Side-chain swaps in an antibody against a YdhG-like domain-containing protein

The target is a YdhG-like domain-containing protein from Intrasporangiaceae: MAMPKFESVAEYDAHCSVEGRAALGVIRSLTAQLVKDPEERLSYGIPTLFVGGKRIVHMAAWAEHLALYPVPPSPPDDPGLASNLEPYVKGKGTLYFPYAAGLPTAVLERVLRAHLIRAGQWPA

The starting antibody Fv, numbered sequentially along each chain, is: VH: QVQLQHSGGGLEQPGGSLRISCAASGFTVSSHAMSWVRQAPGKGLQWVSTIGRLSDIAHYADSVRGRFTVSRDTSKNMVYLQMNSLRVEDTALYYCVKQGLFDFFWGQGTLVTVSS VL: DIQMTQSPATLSVSPGETVTLSCRASQSIYNLLAWYRHKAGQAPMILVSGASIRASGAPARFSGSGYGTEFTLTITSLQSEDFAVYYCLQFMRYPWTFGQGTKVEVK

Here is the predicted structure of the unmutated complex.
Amino acid sequence: MAMPKFESVAEYDAHCSVEGRAALGVIRSLTAQLVKDPEERLSYGIPTLFVGGKRIVHMAAWAEHLALYPVPPSPPDDPGLASNLEPYVKGKGTLYFPYAAGLPTAVLERVLRAHLIRAGQWPA
Amino acid sequence: QVQLQHSGGGLEQPGGSLRISCAASGFTVSSHAMSWVRQAPGKGLQWVSTIGRLSDIAHYADSVRGRFTVSRDTSKNMVYLQMNSLRVEDTALYYCVKQGLFDFFWGQGTLVTVSS
Amino acid sequence: DIQMTQSPATLSVSPGETVTLSCRASQSIYNLLAWYRHKAGQAPMILVSGASIRASGAPARFSGSGYGTEFTLTITSLQSEDFAVYYCLQFMRYPWTFGQGTKVEVK
Repeated sequence: MAMPKFESVAEYDAHCSVEGRAALGVIRSLTAQLVKDPEERLSYGIPTLFVGGKRIVHMAAWAEHLALYPVPPSPPDDPGLASNLEPYVKGKGTLYFPYAAGLPTAVLERVLRAHLIRAGQWPA
Repeated sequence: QVQLQHSGGGLEQPGGSLRISCAASGFTVSSHAMSWVRQAPGKGLQWVSTIGRLSDIAHYADSVRGRFTVSRDTSKNMVYLQMNSLRVEDTALYYCVKQGLFDFFWGQGTLVTVSS
Repeated sequence: DIQMTQSPATLSVSPGETVTLSCRASQSIYNLLAWYRHKAGQAPMILVSGASIRASGAPARFSGSGYGTEFTLTITSLQSEDFAVYYCLQFMRYPWTFGQGTKVEVK
């Protein structure tokens, strides 16, 4: 699928469906609860979270699903994460969350935390 | 049914200490971020502090950082705000707030008065 | 810190009127904006969150819109309980900040 070039996260969001914008809102709300100073900007054409200057996760709101890239490694204190992520893995590095199934917020929070740990930004 | 029951408010002198409490029912305090918000007489609402649900990391408004400590006791399903080095400007109605992703549930508040 | 500016400061209106309240953020907060009604002696009541999602239990006469930095709350057919102070809250980043409030009072 060809994506339009967007100049900002705000422009990207304006072209999302209602469901896609709501899904991005879930990730943003979870992030706001986990870290003090999250930053967000486009990278590779999609919204990308940064903390402490470190890339945390890419997110994209597609027509029928939220995608997160990449799949994080399981942290030492959350060794079951990889198993719990298996239903959401698509391809080599995509986590796939259909809007119709409802977003699994507890799983998404664990994904965000795992990326923060990998990036050396937990706790923030 | 969600309920937040306040206790511990009262009168204190500047420089004193007070602990206010929020007893939760209908949910587990460890499953949500919990916040304190206050309203001084004749003023608007001011966020005071939040304790996160995942790691118990706490955040504070600049005006209270170093003086106030938010905590919770999961076994009693309680949230606390320990207020030390109280100042007259800390006089306010203090609300305990259960935070969801987009939902916020407020208790009825407890009054803290700081005067000589 | 993100500053939230509400307008007008005070609004004098009659029951049954439709009003629009405004809230502006000093930088983008996406849709991480909530609206509250606060009557003296009561806990603040959430009306709208996510900028436009009516909260569970909030009357249908309340609706919100906006994204980024500019937000509005519309109240159709004001009821007696709607004469109160209204606050917007940004929850995009700490410290969370409220607007200074809009007082809606009977004309």

None of these antibodies has been made or assayed, so every structure and binding effect is a computed prediction.

Round 1. What does heavy-chain Gln99His do in CDR-H3?

Result: It is predicted to diminish binding sharply. Gln99 rests against target Gln33, whereas histidine finds no lasting partner here. The antibody shifts and loses contacts with target Leu34, Pro38 and Pro123, so the cost probably extends beyond one side chain. The starting design remains the incumbent.

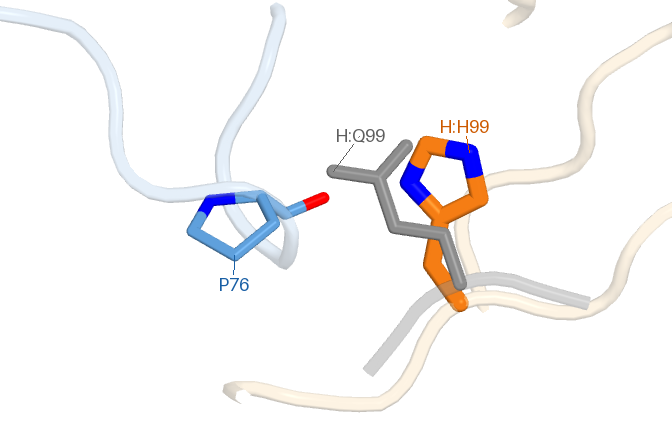
Heavy-chain Gln99His with target Pro76, the old binder laid onto the new pose, showing the old side chain in gray, the new in orange and the target in blue. Dashes in these pictures mark polar contacts in a single prediction; the text goes by what most predictions agree on, which may be fewer bonds.

Round 2. How does heavy-chain Arg53Val + light-chain Asn31Ala fare?

Result: Predicted affinity is far lower, and both swaps are dropped. In CDR-H2, Arg53 forms a salt bridge with target Glu109, while the short, uncharged valine meets target Ala106 in a shifted pose. Position 31 in CDR-L1 only grazes the target before and after, making the lost charge pair the likelier cause.

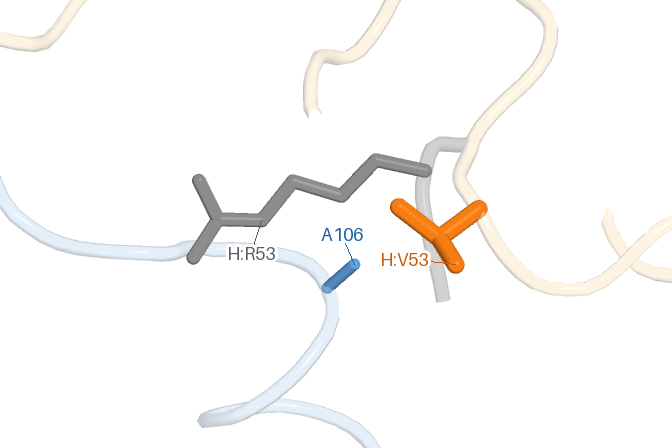
Heavy-chain Arg53Val with target Ala106, the old binder laid onto the new pose.

Round 3. What follows from heavy-chain Phe102Ile + light-chain Leu32Met?

Result: The pair is expected to reduce affinity greatly and is discarded. Phe102 in CDR-H3 covers Gly25, Val26 and Ser29 of a target helix, and Leu32 in CDR-L1 meets Arg28 and Ser29 of the same helix. The variant cannot be placed reliably, so its contacts are unknown.

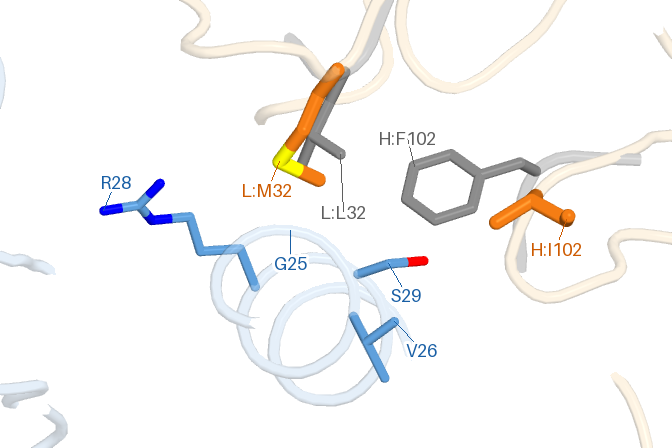
Heavy-chain Phe102Ile + light-chain Leu32Met with target Gly25, Val26, Arg28 and Ser29.

Round 4. What is the effect of light-chain Arg93Lys in CDR-L3?

Result: It is predicted to boost binding and joins the incumbent. Lysine keeps arginine's salt bridge to target Asp37 and hydrogen bond to the target Pro38 backbone, and also nestles against that proline. The same charge seems to fit this loop better on a slimmer side chain.

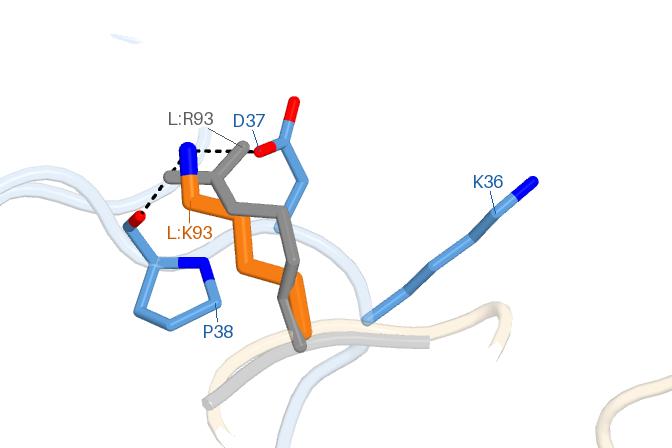
Light-chain Arg93Lys with target Lys36, Asp37 and Pro38.

Round 5. What happens with light-chain Leu32Thr + Tyr94His?

Result: Predicted affinity is much lower, and the incumbent stands. Leu32 lies against target Arg28 and Ser29, and Tyr94 in CDR-L3 against target Lys36. Smaller, more polar replacements may cover these surfaces poorly, but no dependable pose emerges to check that.

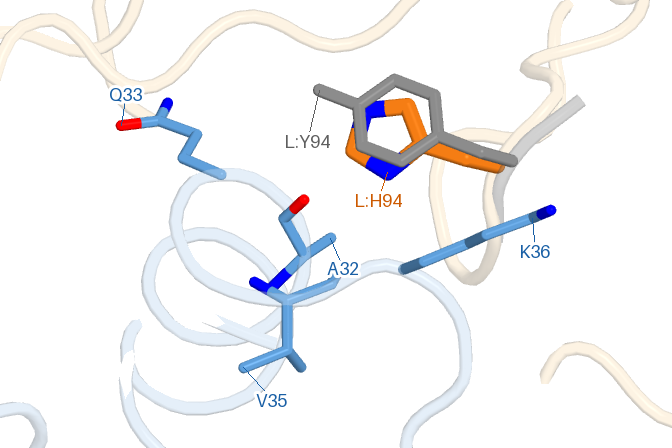
Light-chain Tyr94His with target Ala32, Gln33, Val35 and Lys36.

Round 6. How does heavy-chain Arg53Lys + Leu101Gly compare with the incumbent?

Result: It is predicted to diminish binding severely and is set aside. Leu101 in CDR-H3 fits against target Ser29, Leu30 and Thr105, and glycine has no side chain to fill that space. Lysine retains the charge that Arg53 offers target Glu109, so suspicion falls more on glycine, though the modelled complex is too uncertain to tell.

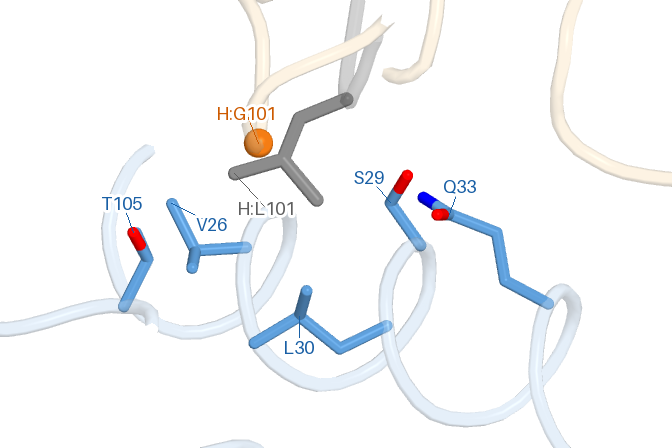
Heavy-chain Leu101Gly with target Ser29, Leu30, Gln33 and Thr105.

Round 7. What comes of heavy-chain Gly52Ile + Gly100Tyr?

Result: The pair is expected to enhance affinity, and both swaps are kept. Gly52 in CDR-H2 has no stable contact, while isoleucine reaches the hydrophobic target Leu34. In CDR-H3, Gly100's backbone hydrogen bond to target Gln33 gives way to a bond from Tyr100 to target Thr105. Heavy-chain Leu101 takes over the backbone bond to Gln33, while losing its packing against target Ser29. Filling unused space plausibly helps, but neither swap can be credited alone.

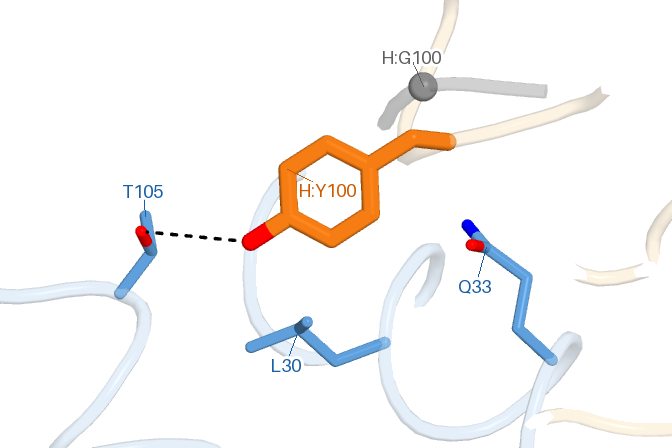
Heavy-chain Gly100Tyr with target Leu30, Gln33 and Thr105.

Round 8. What does heavy-chain Ser55Arg do in CDR-H2?

Result: Predicted affinity is lower, so serine stays. Serine only brushes target Trp122 and Pro123, whereas arginine lies against both and hydrogen-bonds to the target Leu34 backbone. However, heavy-chain Leu54 leaves target Glu109, and light-chain Lys93 loses the salt bridges it has by now with target Asp37 and Glu39. These losses apparently outweigh the local gain.

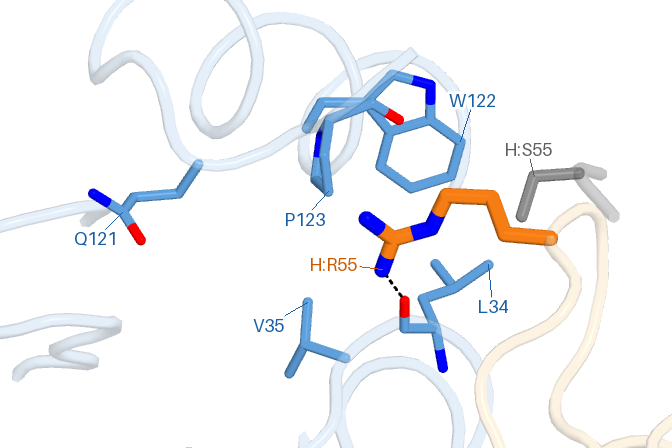
Heavy-chain Ser55Arg with target Leu34, Trp122 and Pro123.

Round 9. How does heavy-chain Ser55Thr + Leu101Phe fare?

Result: It is expected to reduce affinity steeply, and neither swap is kept. Threonine settles against target Trp122 and Pro123. Phenylalanine keeps leucine's contact with target Leu30 and adds Val26 and Thr105, but the backbone bond to target Ser29 disappears. Light-chain Lys93 again loses both salt bridges, suggesting that extra bulk here disturbs the fit across the interface.

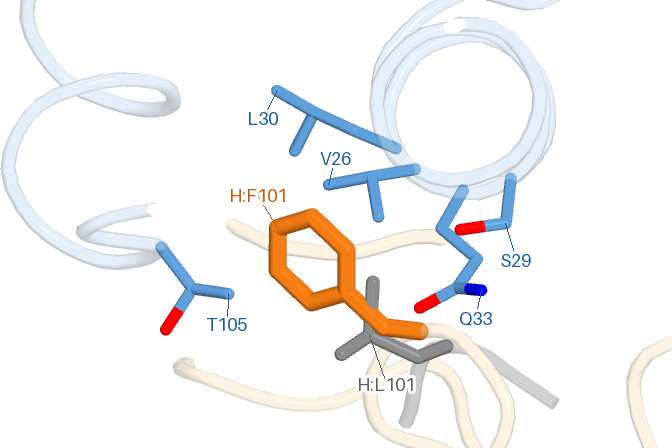
Heavy-chain Leu101Phe with target Val26, Ser29, Leu30 and Thr105.

Round 10. What follows from heavy-chain Gln99His + light-chain Met92Arg?

Result: Predicted affinity is higher, and both swaps enter the incumbent. In CDR-L3, Met92 merely skims target Ala32 and Pro38, while arginine hydrogen-bonds to the Pro38 backbone and forms a salt bridge with target Glu39. Unlike in round 1, His99 preserves the contact with target Gln33, perhaps because its surroundings now include heavy-chain Tyr100. Either swap could be contributing.

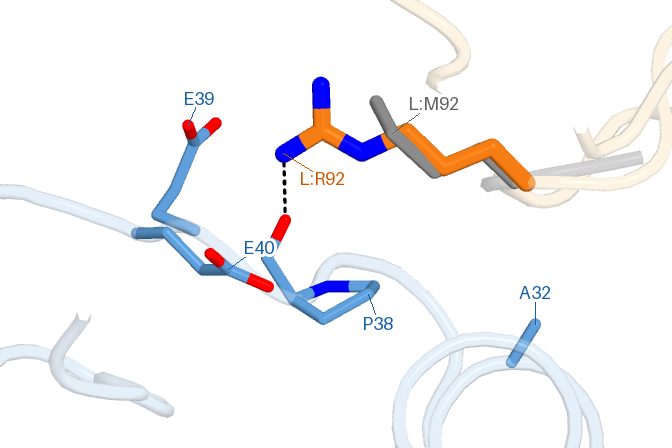
Light-chain Met92Arg with target Ala32, Pro38, Glu39 and Glu40.

Round 11. What is the effect of light-chain Arg92Leu?

Result: Predicted affinity is about the same, and arginine stays. Leucine gives up the bonds to target Pro38 and Glu39, making only glancing contact with target Ala32 and Pro38. Those bonds therefore seem dispensable, which cautions against crediting them for round 10.

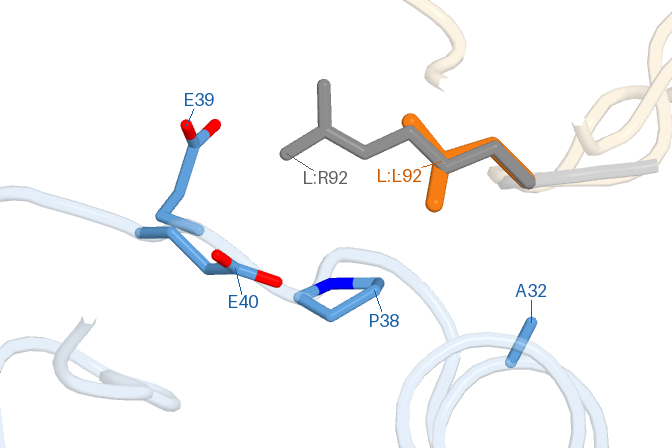
Light-chain Arg92Leu with target Ala32, Pro38, Glu39 and Glu40.

Round 12. What happens with heavy-chain Tyr100Leu + light-chain Leu32Tyr?

Result: The pair is predicted to diminish binding greatly and is dropped. In the incumbent, Tyr100 now leans on target Leu30, and Leu32 on target Arg28 and Ser29. The variant has no trustworthy pose. This holds for methionine, threonine and tyrosine at position 32, hinting at a close fit for leucine, although each comes with a second swap.

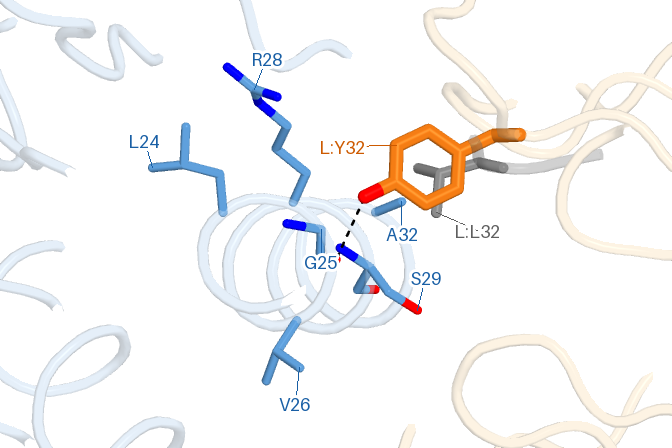
Light-chain Leu32Tyr with target Gly25, Arg28, Ser29 and Ala32.

Round 13. What comes of heavy-chain Tyr100Asp + Phe102Thr?

Result: Predicted affinity is far lower, so both rings stay. Aspartate loses target Leu30 and scarcely reaches Gln33, while threonine loses target Gly25 and only grazes Ser29. Heavy-chain His99 and Leu101 shed contacts too. Small polar side chains probably cannot cover this helix face as aromatic rings do.

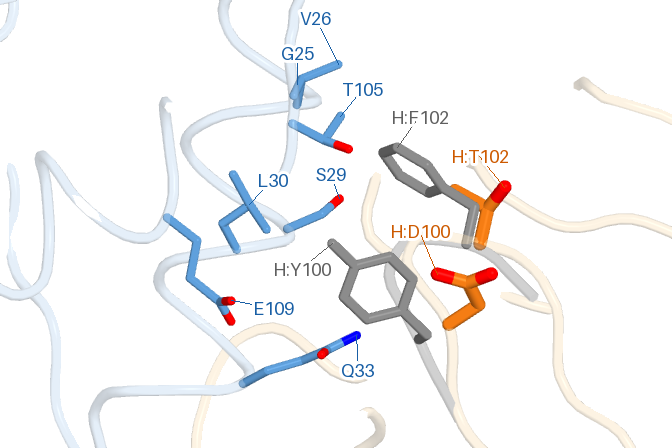
Heavy-chain Tyr100Asp + Phe102Thr with target Gly25, Ser29, Leu30 and Gln33.

Round 14. What does light-chain Lys93Tyr do?

Result: It is expected to reduce affinity, and lysine is retained. Tyrosine still lies against target Pro38 but, being neutral, cannot form salt bridges with target Asp37 and Glu39. Light-chain Arg92 and Tyr94 also lose their bonds to this stretch, so the charge at 93 may anchor its neighbours.

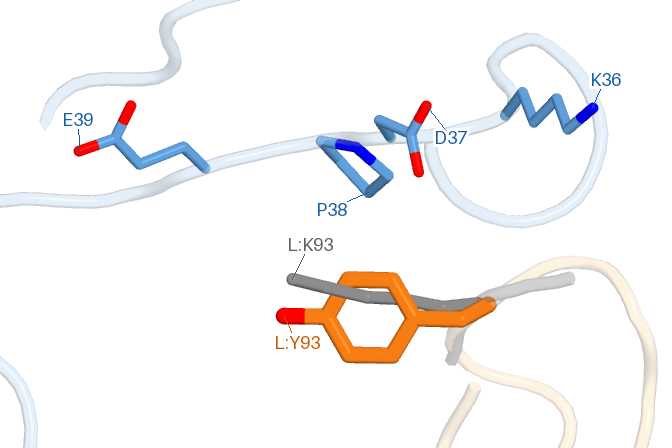
Light-chain Lys93Tyr with target Lys36, Asp37, Pro38 and Glu39.

Round 15. How does light-chain Lys93Arg + Tyr94Ala compare with the incumbent?

Result: Predicted affinity is lower, and the pair is left behind. Arginine keeps the bridge to target Asp37 and bonds to the Pro38 backbone, but misses Glu39. Alanine loses tyrosine's packing and backbone hydrogen bond with target Lys36. Round 4 suggests a cost for arginine, so alanine's share is uncertain.

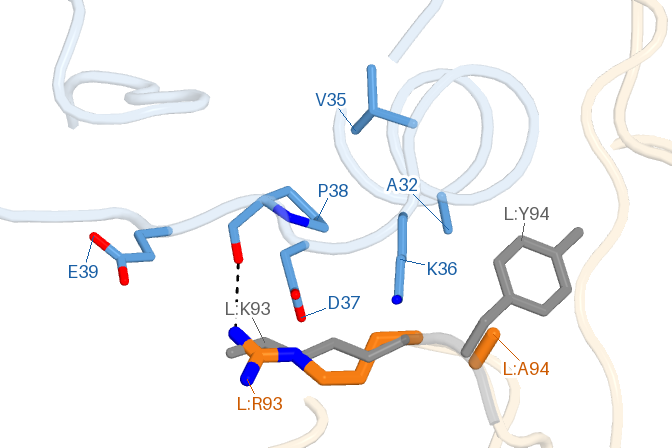
Light-chain Lys93Arg + Tyr94Ala with target Lys36, Asp37, Pro38 and Glu39.

Round 16. What follows from heavy-chain Phe102Trp + light-chain Tyr94Phe?

Result: Predicted binding is essentially unchanged, and the incumbent holds. Tryptophan covers target Gly25 and Ser29 as its predecessor does, and Phe94 preserves both interactions with target Lys36. An aromatic ring appears to matter more than its exact identity.

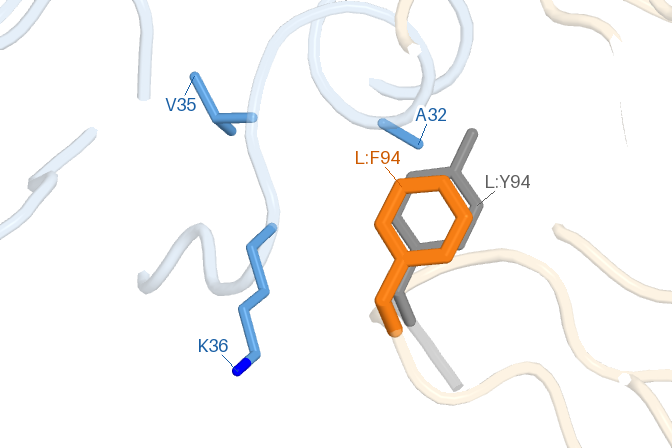
Light-chain Tyr94Phe with target Ala32, Val35 and Lys36.

Round 17. What is the effect of heavy-chain Tyr100Phe?

Result: Affinity is expected to stay about level, and tyrosine remains. Either ring rests on target Leu30. The hydroxyl thus seems to add little in this design, despite the hydrogen bond seen in round 7.

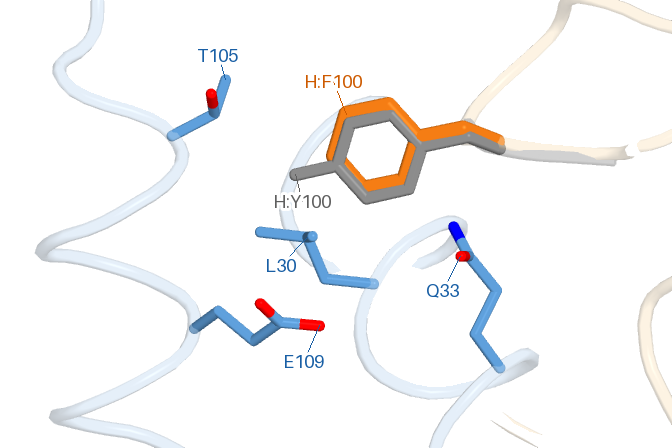
Heavy-chain Tyr100Phe with target Leu30, Gln33, Thr105 and Glu109.

The best design overall is the incumbent from round 10, with far higher predicted affinity than the start. It carries heavy-chain Gly52Ile + Gln99His + Gly100Tyr and light-chain Met92Arg + Arg93Lys: VH: QVQLQHSGGGLEQPGGSLRISCAASGFTVSSHAMSWVRQAPGKGLQWVSTIIRLSDIAHYADSVRGRFTVSRDTSKNMVYLQMNSLRVEDTALYYCVKHYLFDFFWGQGTLVTVSS VL: DIQMTQSPATLSVSPGETVTLSCRASQSIYNLLAWYRHKAGQAPMILVSGASIRASGAPARFSGSGYGTEFTLTITSLQSEDFAVYYCLQFRKYPWTFGQGTKVEVK

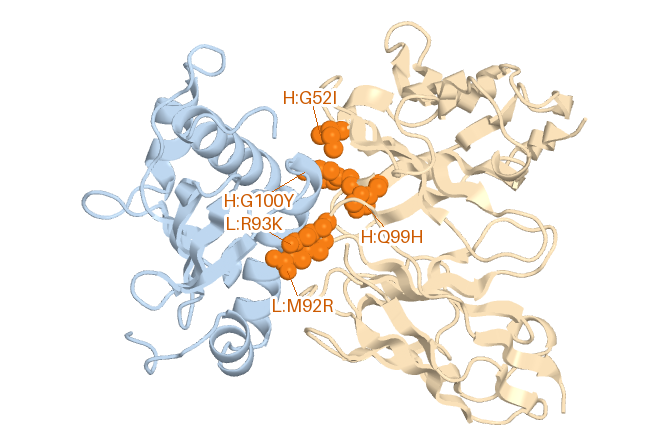
The whole final complex, with the target in pale blue, the binder in pale orange and the side chains that differ from the start as orange spheres.

Against this target, the predictions favor hydrophobic cover along its helix from Gly25 to Gln33. That means aromatic rings at heavy-chain 100 and 102 and leucines at heavy-chain 101 and light-chain 32, with heavy-chain 99 staying in touch with target Gln33. Most of this evidence comes from paired swaps, as does the support for heavy-chain Ile52. Light-chain Tyr30 and Tyr67 also meet the target around Arg28, but are never varied.

Beside the helix, the predictions favor lysine at light-chain 93 facing target Asp37 and Glu39, an aromatic ring at light-chain 94 along target Lys36, and arginine at heavy-chain 53 opposite target Glu109. Light-chain 92 accepts arginine or leucine. They weigh against removing the charges at heavy-chain 53 and light-chain 93, replacing the rings with small side chains, and adding bulk at heavy-chain 55 or 101, where new local contacts come with lost salt bridges elsewhere.